Biochemist: The target is a Knr4/Smi1-like domain-containing protein from Leptonema illini, possibly just one domain of it: MSKSIDDIIKSIKQTKLFADRPIYSEERLQTIEKSIGFTFPEDYRSFVTRIEPELANFYFIDPHRSKKNADLVIFSRWNDDRFAFRKNGEIATILNDEETGHTWKNFTDWLLYVWGMSNRPVNPE

The starting design is a 63-residue minibinder: SPRAVYILRMDGFTVYLVEVRDGDREVYLAVLVDRDGEATELGIIEASDRVRADVKRVAAEQQ

Where do they meet?

Structural biologist: The target offers a largely hydrophobic helical surface around L112, Y113 and M117, a strand including H102 to W104, and charged residues such as K3, D81, D109 and R120. Nothing here is measured; every structure and effect on binding comes from a model. The changed positions are the binder's, and the partners I name for them are the target's.

Biochemist: What about R to E at position 35 with G to P at 43?

Structural biologist: R35 grazes M1, and G43 grazes T103 and W104. Predicted binding is much weaker, with no reliable placement of the binder. Proline lacks a backbone NH and may disrupt this strand.

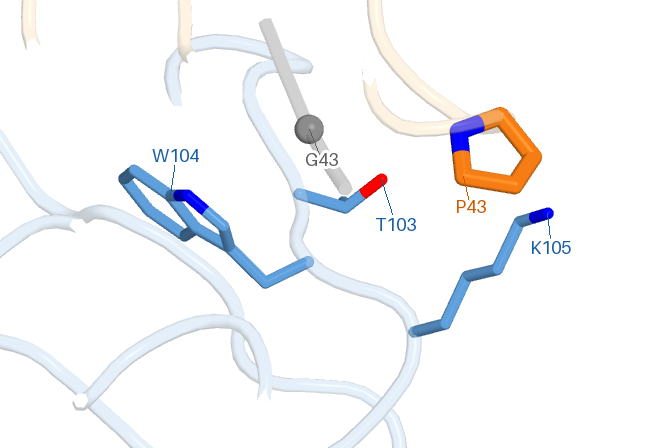
G to P at 43, overlaid on the earlier pose near T103, W104 and K105, with the old side chain gray, the new orange and target residues blue. Dashes in these pictures mark polar contacts in a single prediction; some don't hold up in repeat predictions, and the text doesn't count them.

Biochemist: L to I at 8 with G to S at 43?

Structural biologist: L8 rests against L112, W115 and G116; G43 skims the target's strand. The pair is predicted to be very damaging, leaving the complex uncertain. Isoleucine's early branch may fit poorly, or position 43 may lack room.

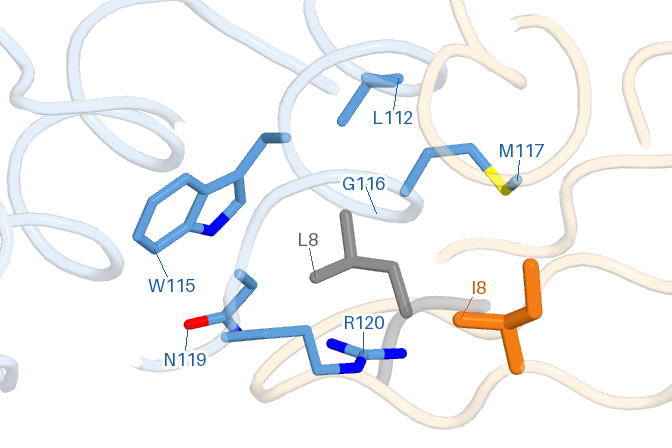
L to I at 8, overlaid near L112, W115 and G116.

Biochemist: I to Y at 7 with R to A at 50?

Structural biologist: I7 lies against Y113, G116 and M117, while R50 forms a salt bridge with D81. Predicted binding is far weaker, and no dependable arrangement emerges. Tyrosine may crowd the helix, and alanine cannot keep the bridge.

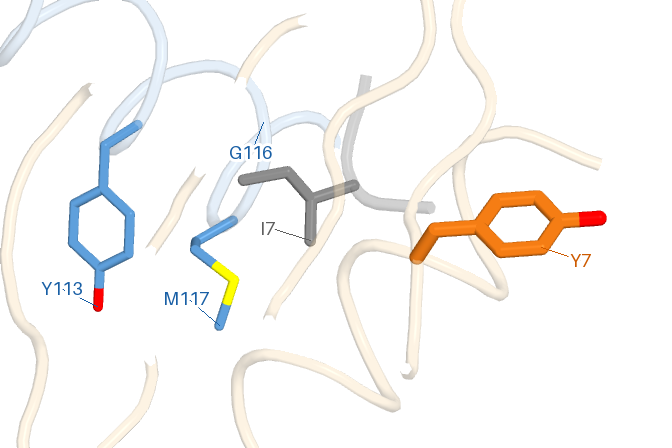
I to Y at 7, overlaid near Y113, G116 and M117.

Biochemist: L to I at 42 with V to A at 58?

Structural biologist: L42 contacts K3, D109 and L112; V58 contacts M117 and R120. Predicted binding is weaker. I42 loses K3, and A58 has no steady partner, so reduced packing is a plausible cause.

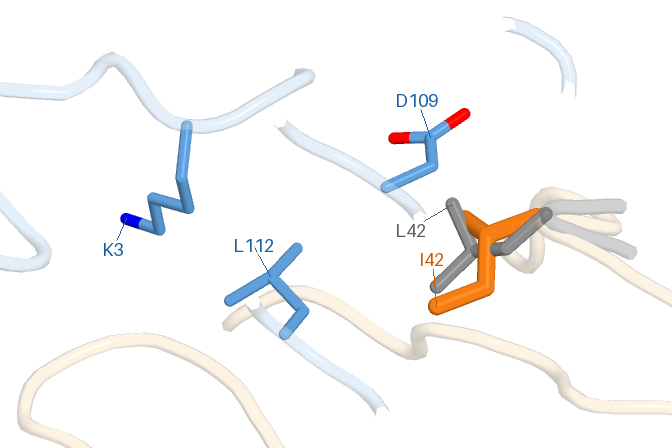
L to I at 42, with K3, D109 and L112.

Biochemist: D to E at 54 with V to A at 55?

Structural biologist: Both brush M117, and D54 also brushes W78. This mutant is predicted to be severely damaging and cannot be placed reliably. Such faint contacts do not explain that.

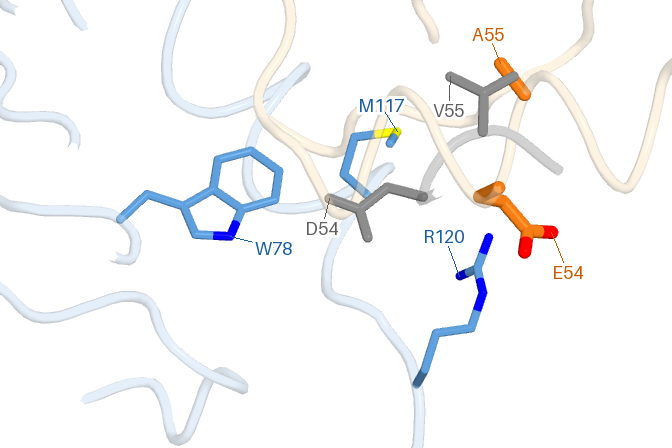
D to E at 54 and V to A at 55, overlaid near W78 and M117.

Biochemist: L to Y at 17 with E to D at 41?

Structural biologist: L17 sits against Y113 and M117, and E41's backbone hydrogen-bonds to K105. Predicted binding is much weaker, with the docking unresolved. Tyrosine may be too bulky, or aspartate may unsettle the strand.

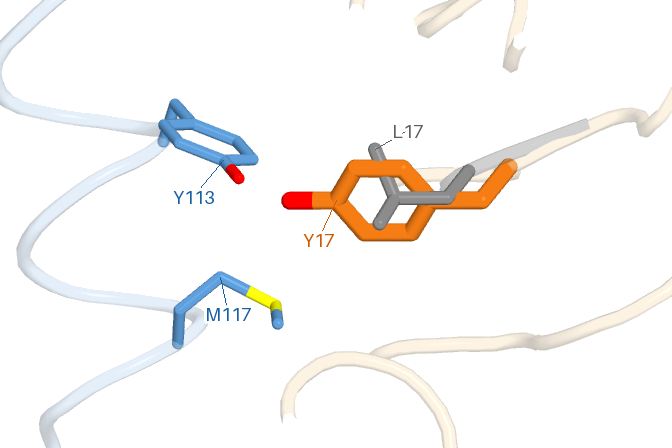
L to Y at 17, overlaid near Y113 and M117.

Biochemist: A to Q at 30 with I to R at 44?

Structural biologist: A30 has no steady partner, and I44 shares a backbone hydrogen bond with T103. Predicted binding is stronger, making this the running best. Q30 hydrogen-bonds to W104 and D109's backbone and leans on Y113. R44 only grazes H102 and T103, without the backbone bond. Glutamine's reach likely helps, though neither change is isolated.

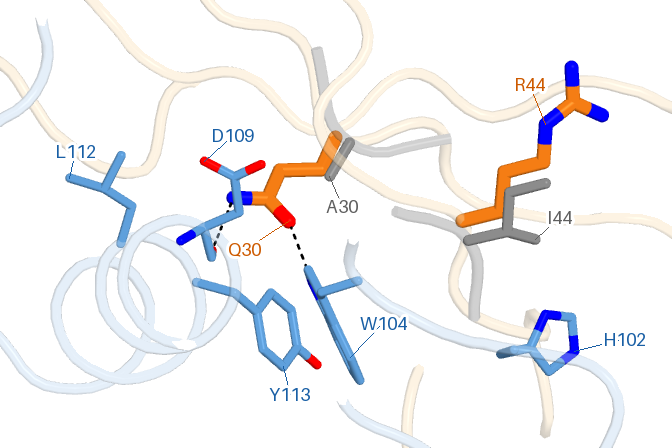
A to Q at 30 and I to R at 44, with H102, W104, D109 and Y113.

Biochemist: From there, M to R at 10 with I to L at 45?

Structural biologist: M10 lies on D7, I8 and S11; I45 on W104 and Y113. The combination is predicted to be very damaging, with no trustworthy complex. Charge near I8 may be costly, or leucine may fit the aromatic rings poorly.

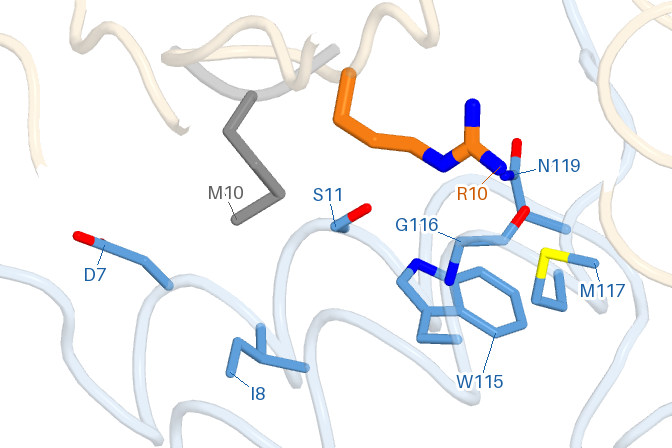
M to R at 10, overlaid near D7, I8 and S11.

Biochemist: L to E at 32 with L to A at 42?

Structural biologist: L32 touches K3, and L42 now touches only D109. The pair is predicted to be advantageous and becomes the running best. E32 forms a salt bridge with K3, despite nearing the like-charged D109. A42 keeps D109 and pairs its backbone with K105's, while R44 restores the T103 bond. The binder's M10 and V15 also reach L112. A smaller side chain at 42 may let the strands settle together.

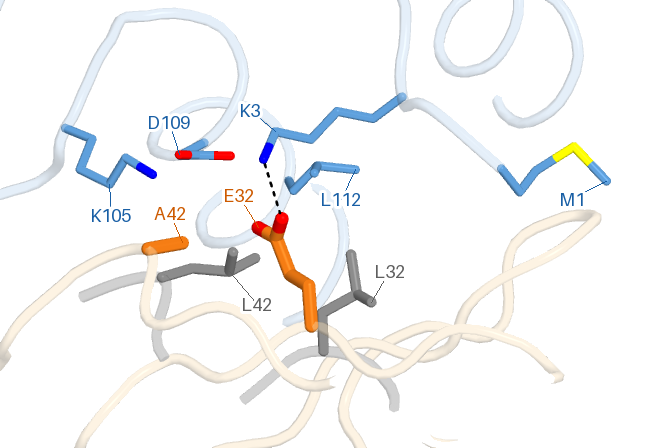
L to E at 32 and L to A at 42, with K3, K105 and D109.

Biochemist: G to Y at 43 with E to R at 46?

Structural biologist: G43 still skims T103 and W104, while E46 contacts and hydrogen-bonds to G101 and H102. Predicted binding is far weaker, and the placement is uncertain. Proline, serine and tyrosine at 43 all accompany large losses, suggesting little room, though each comes with another change.

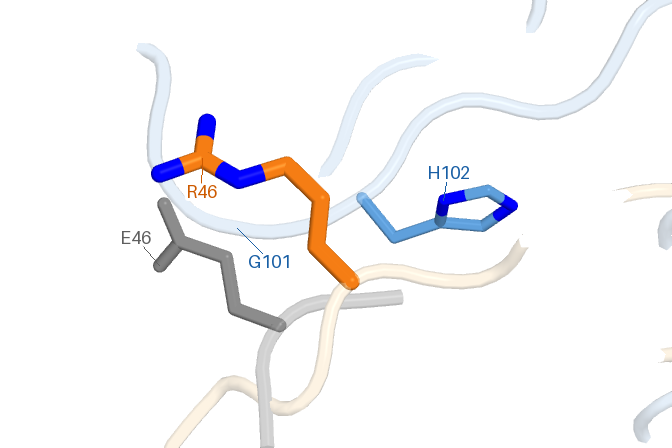
E to R at 46, with G101 and H102.

Biochemist: A to E at 60 with Q to N at 62?

Structural biologist: Neither touches the target steadily. Predicted binding is stronger, so this is the new running best. E60 still has no partner and N62 merely brushes R120, so the contacts leave the gain unexplained.

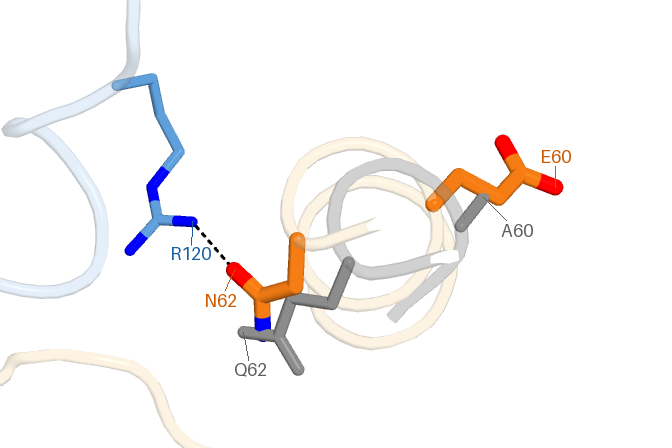
A to E at 60 and Q to N at 62, with R120.

Biochemist: R to F at 50 with E to R at 61?

Structural biologist: R50 rests on W78 and bridges to D81; E61 bridges to R120. This is predicted to be highly damaging. F50 only grazes D80, and R61 hydrogen-bonds to S118's backbone. Both salt bridges vanish, a likely cause.

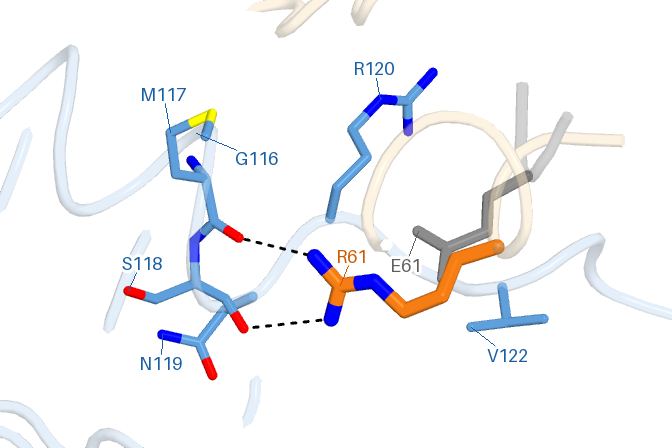
E to R at 61, with S118 and R120.

Biochemist: E to P at 32, also with E to R at 61?

Structural biologist: In the running best, E32 sits near D109 without its K3 bridge, and E61 pairs with R120. Predicted binding is much weaker, with no settled pose. Proline may distort the binder's strand, and arginine could repel R120.

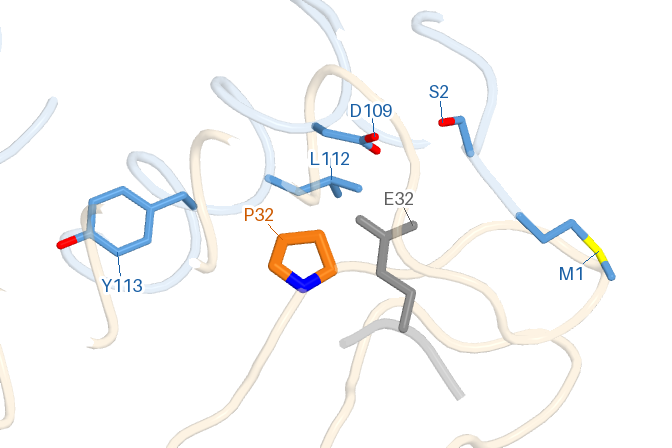
E to P at 32, overlaid near M1 and D109.

Biochemist: F to L at 13 with Q to E at 30?

Structural biologist: F13 covers K3 and L112, and Q30 bonds to W104 and D109's backbone. The mutant is predicted to be very damaging, its docking doubtful. Glutamate lacks glutamine's hydrogen-bond donor and brings negative charge near D109; the smaller leucine may also contribute.

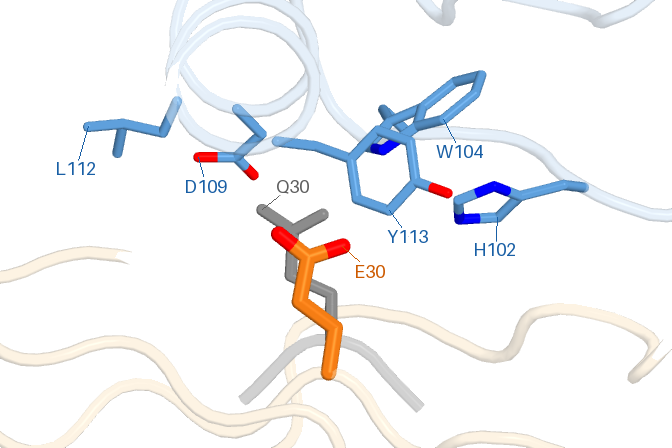
Q to E at 30, with W104, D109 and Y113.

Biochemist: I to A at 45 with E to L at 46?

Structural biologist: I45 nestles against H102, W104 and Y113; E46 bonds to G101 and H102. Predicted binding is far weaker, without a credible complex. Alanine probably leaves a gap, and leucine's side chain cannot hydrogen-bond.

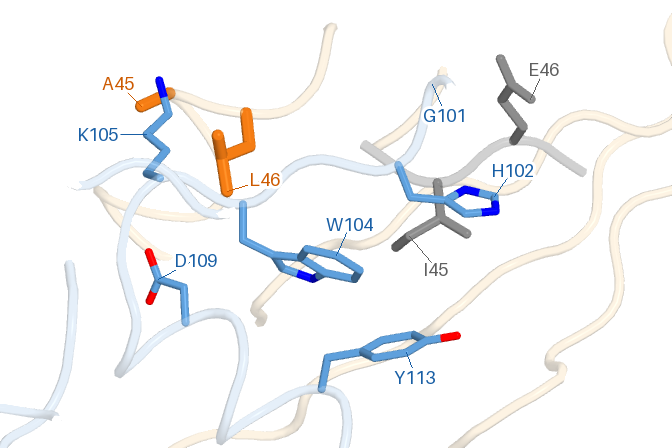
I to A at 45 and E to L at 46, overlaid near G101, H102, W104 and Y113.

Biochemist: D to W at 11 with R to M at 50?

Structural biologist: D11 has no steady partner, while R50 engages W78 and D81. Together the changes are predicted to be severely damaging. W11 just reaches Q14, and M50 keeps W78 but loses D81. Every replacement at 50 removes the charge, suggesting it matters, though none comes alone.

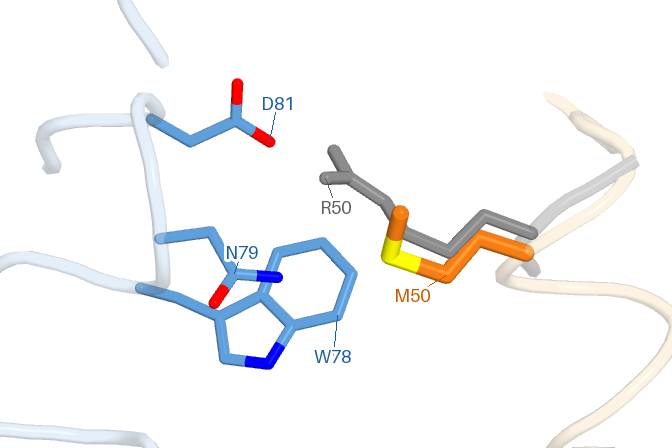
R to M at 50, with W78 and D81.

Biochemist: V to M at 15 with A to R at 42?

Structural biologist: V15 touches L112; A42 touches D109 and pairs with K105's backbone. Predicted binding is much weaker. M15 keeps L112, but the binder's M10 loses it. R42 meets D109 without a salt bridge and loses the backbone bond, so bulk may pry the strands apart.

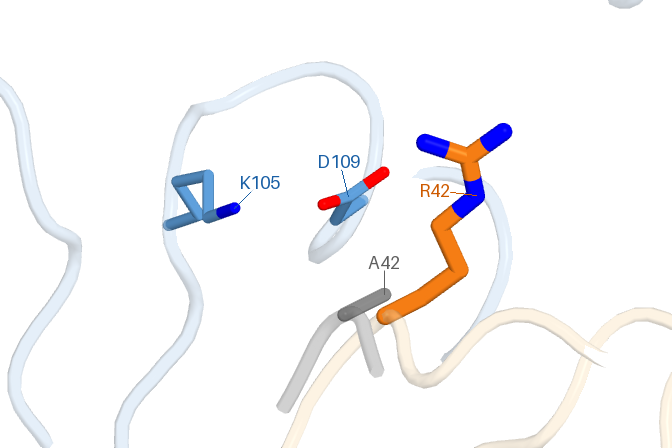
A to R at 42, with K105 and D109.

Biochemist: T to I at 40 with V to W at 58?

Structural biologist: T40 lies against M1, and V58 against M117 and R120. This is predicted to be very damaging, with no reliable placement. Given the earlier loss with alanine, position 58 may need a medium-sized side chain.

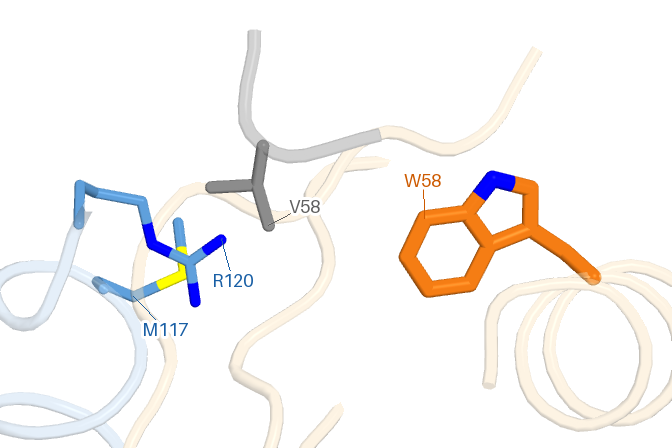
V to W at 58, overlaid near M117 and R120.

Biochemist: I to Y at 7 with D to E at 34?

Structural biologist: I7 contacts Y113, G116 and M117, and its backbone bonds to R120; D34 touches M1. Predicted binding is far weaker and the complex uncertain. Both mutants with tyrosine at 7 lose heavily, which points toward crowding without proving it.

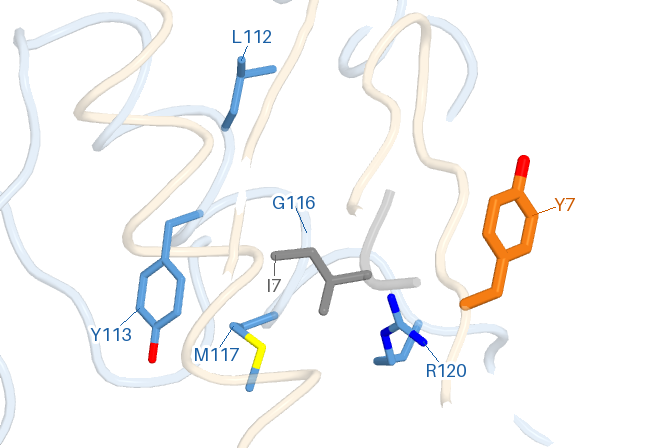
I to Y at 7, overlaid near Y113, G116, M117 and R120.

Biochemist: Which design is best overall?

Structural biologist: The one carrying Q30, E32, A42, R44, E60 and N62. Its modelled interface is confident, and predicted binding is much stronger than at the start: SPRAVYILRMDGFTVYLVEVRDGDREVYLQVEVDRDGEATEAGRIEASDRVRADVKRVAEENQ

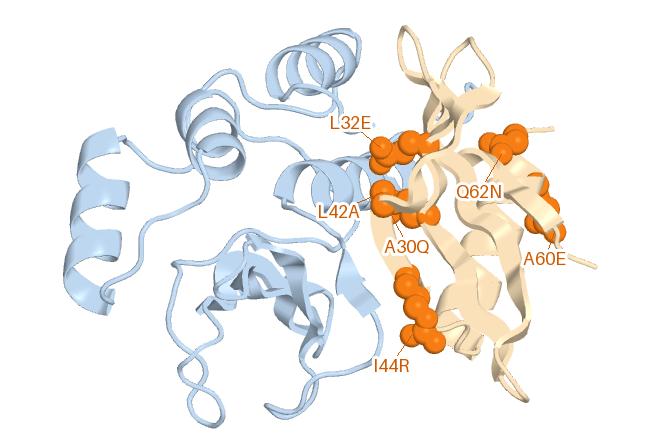
The final complex, with the target pale blue, the binder pale orange and changed side chains as orange spheres.

Biochemist: So what does this target want?

Structural biologist: The predictions favor hydrophobic binder residues I7, L8, M10, F13, V15 and L17 against the target's helices, I45 against W104 and Y113, and V58 against M117. They favor a neutral amide at 30 and small residues at 42 and 43, where the binder's strand hydrogen-bonds to T103 and K105. At the edges, they favor E46 bonding to G101, R50 facing D81 and E61 facing R120. They disfavor strand prolines, large rings at 7, 17, 43 or 58, and loss of those two salt bridges. Because the changes all come in pairs, each single-position preference remains an inference.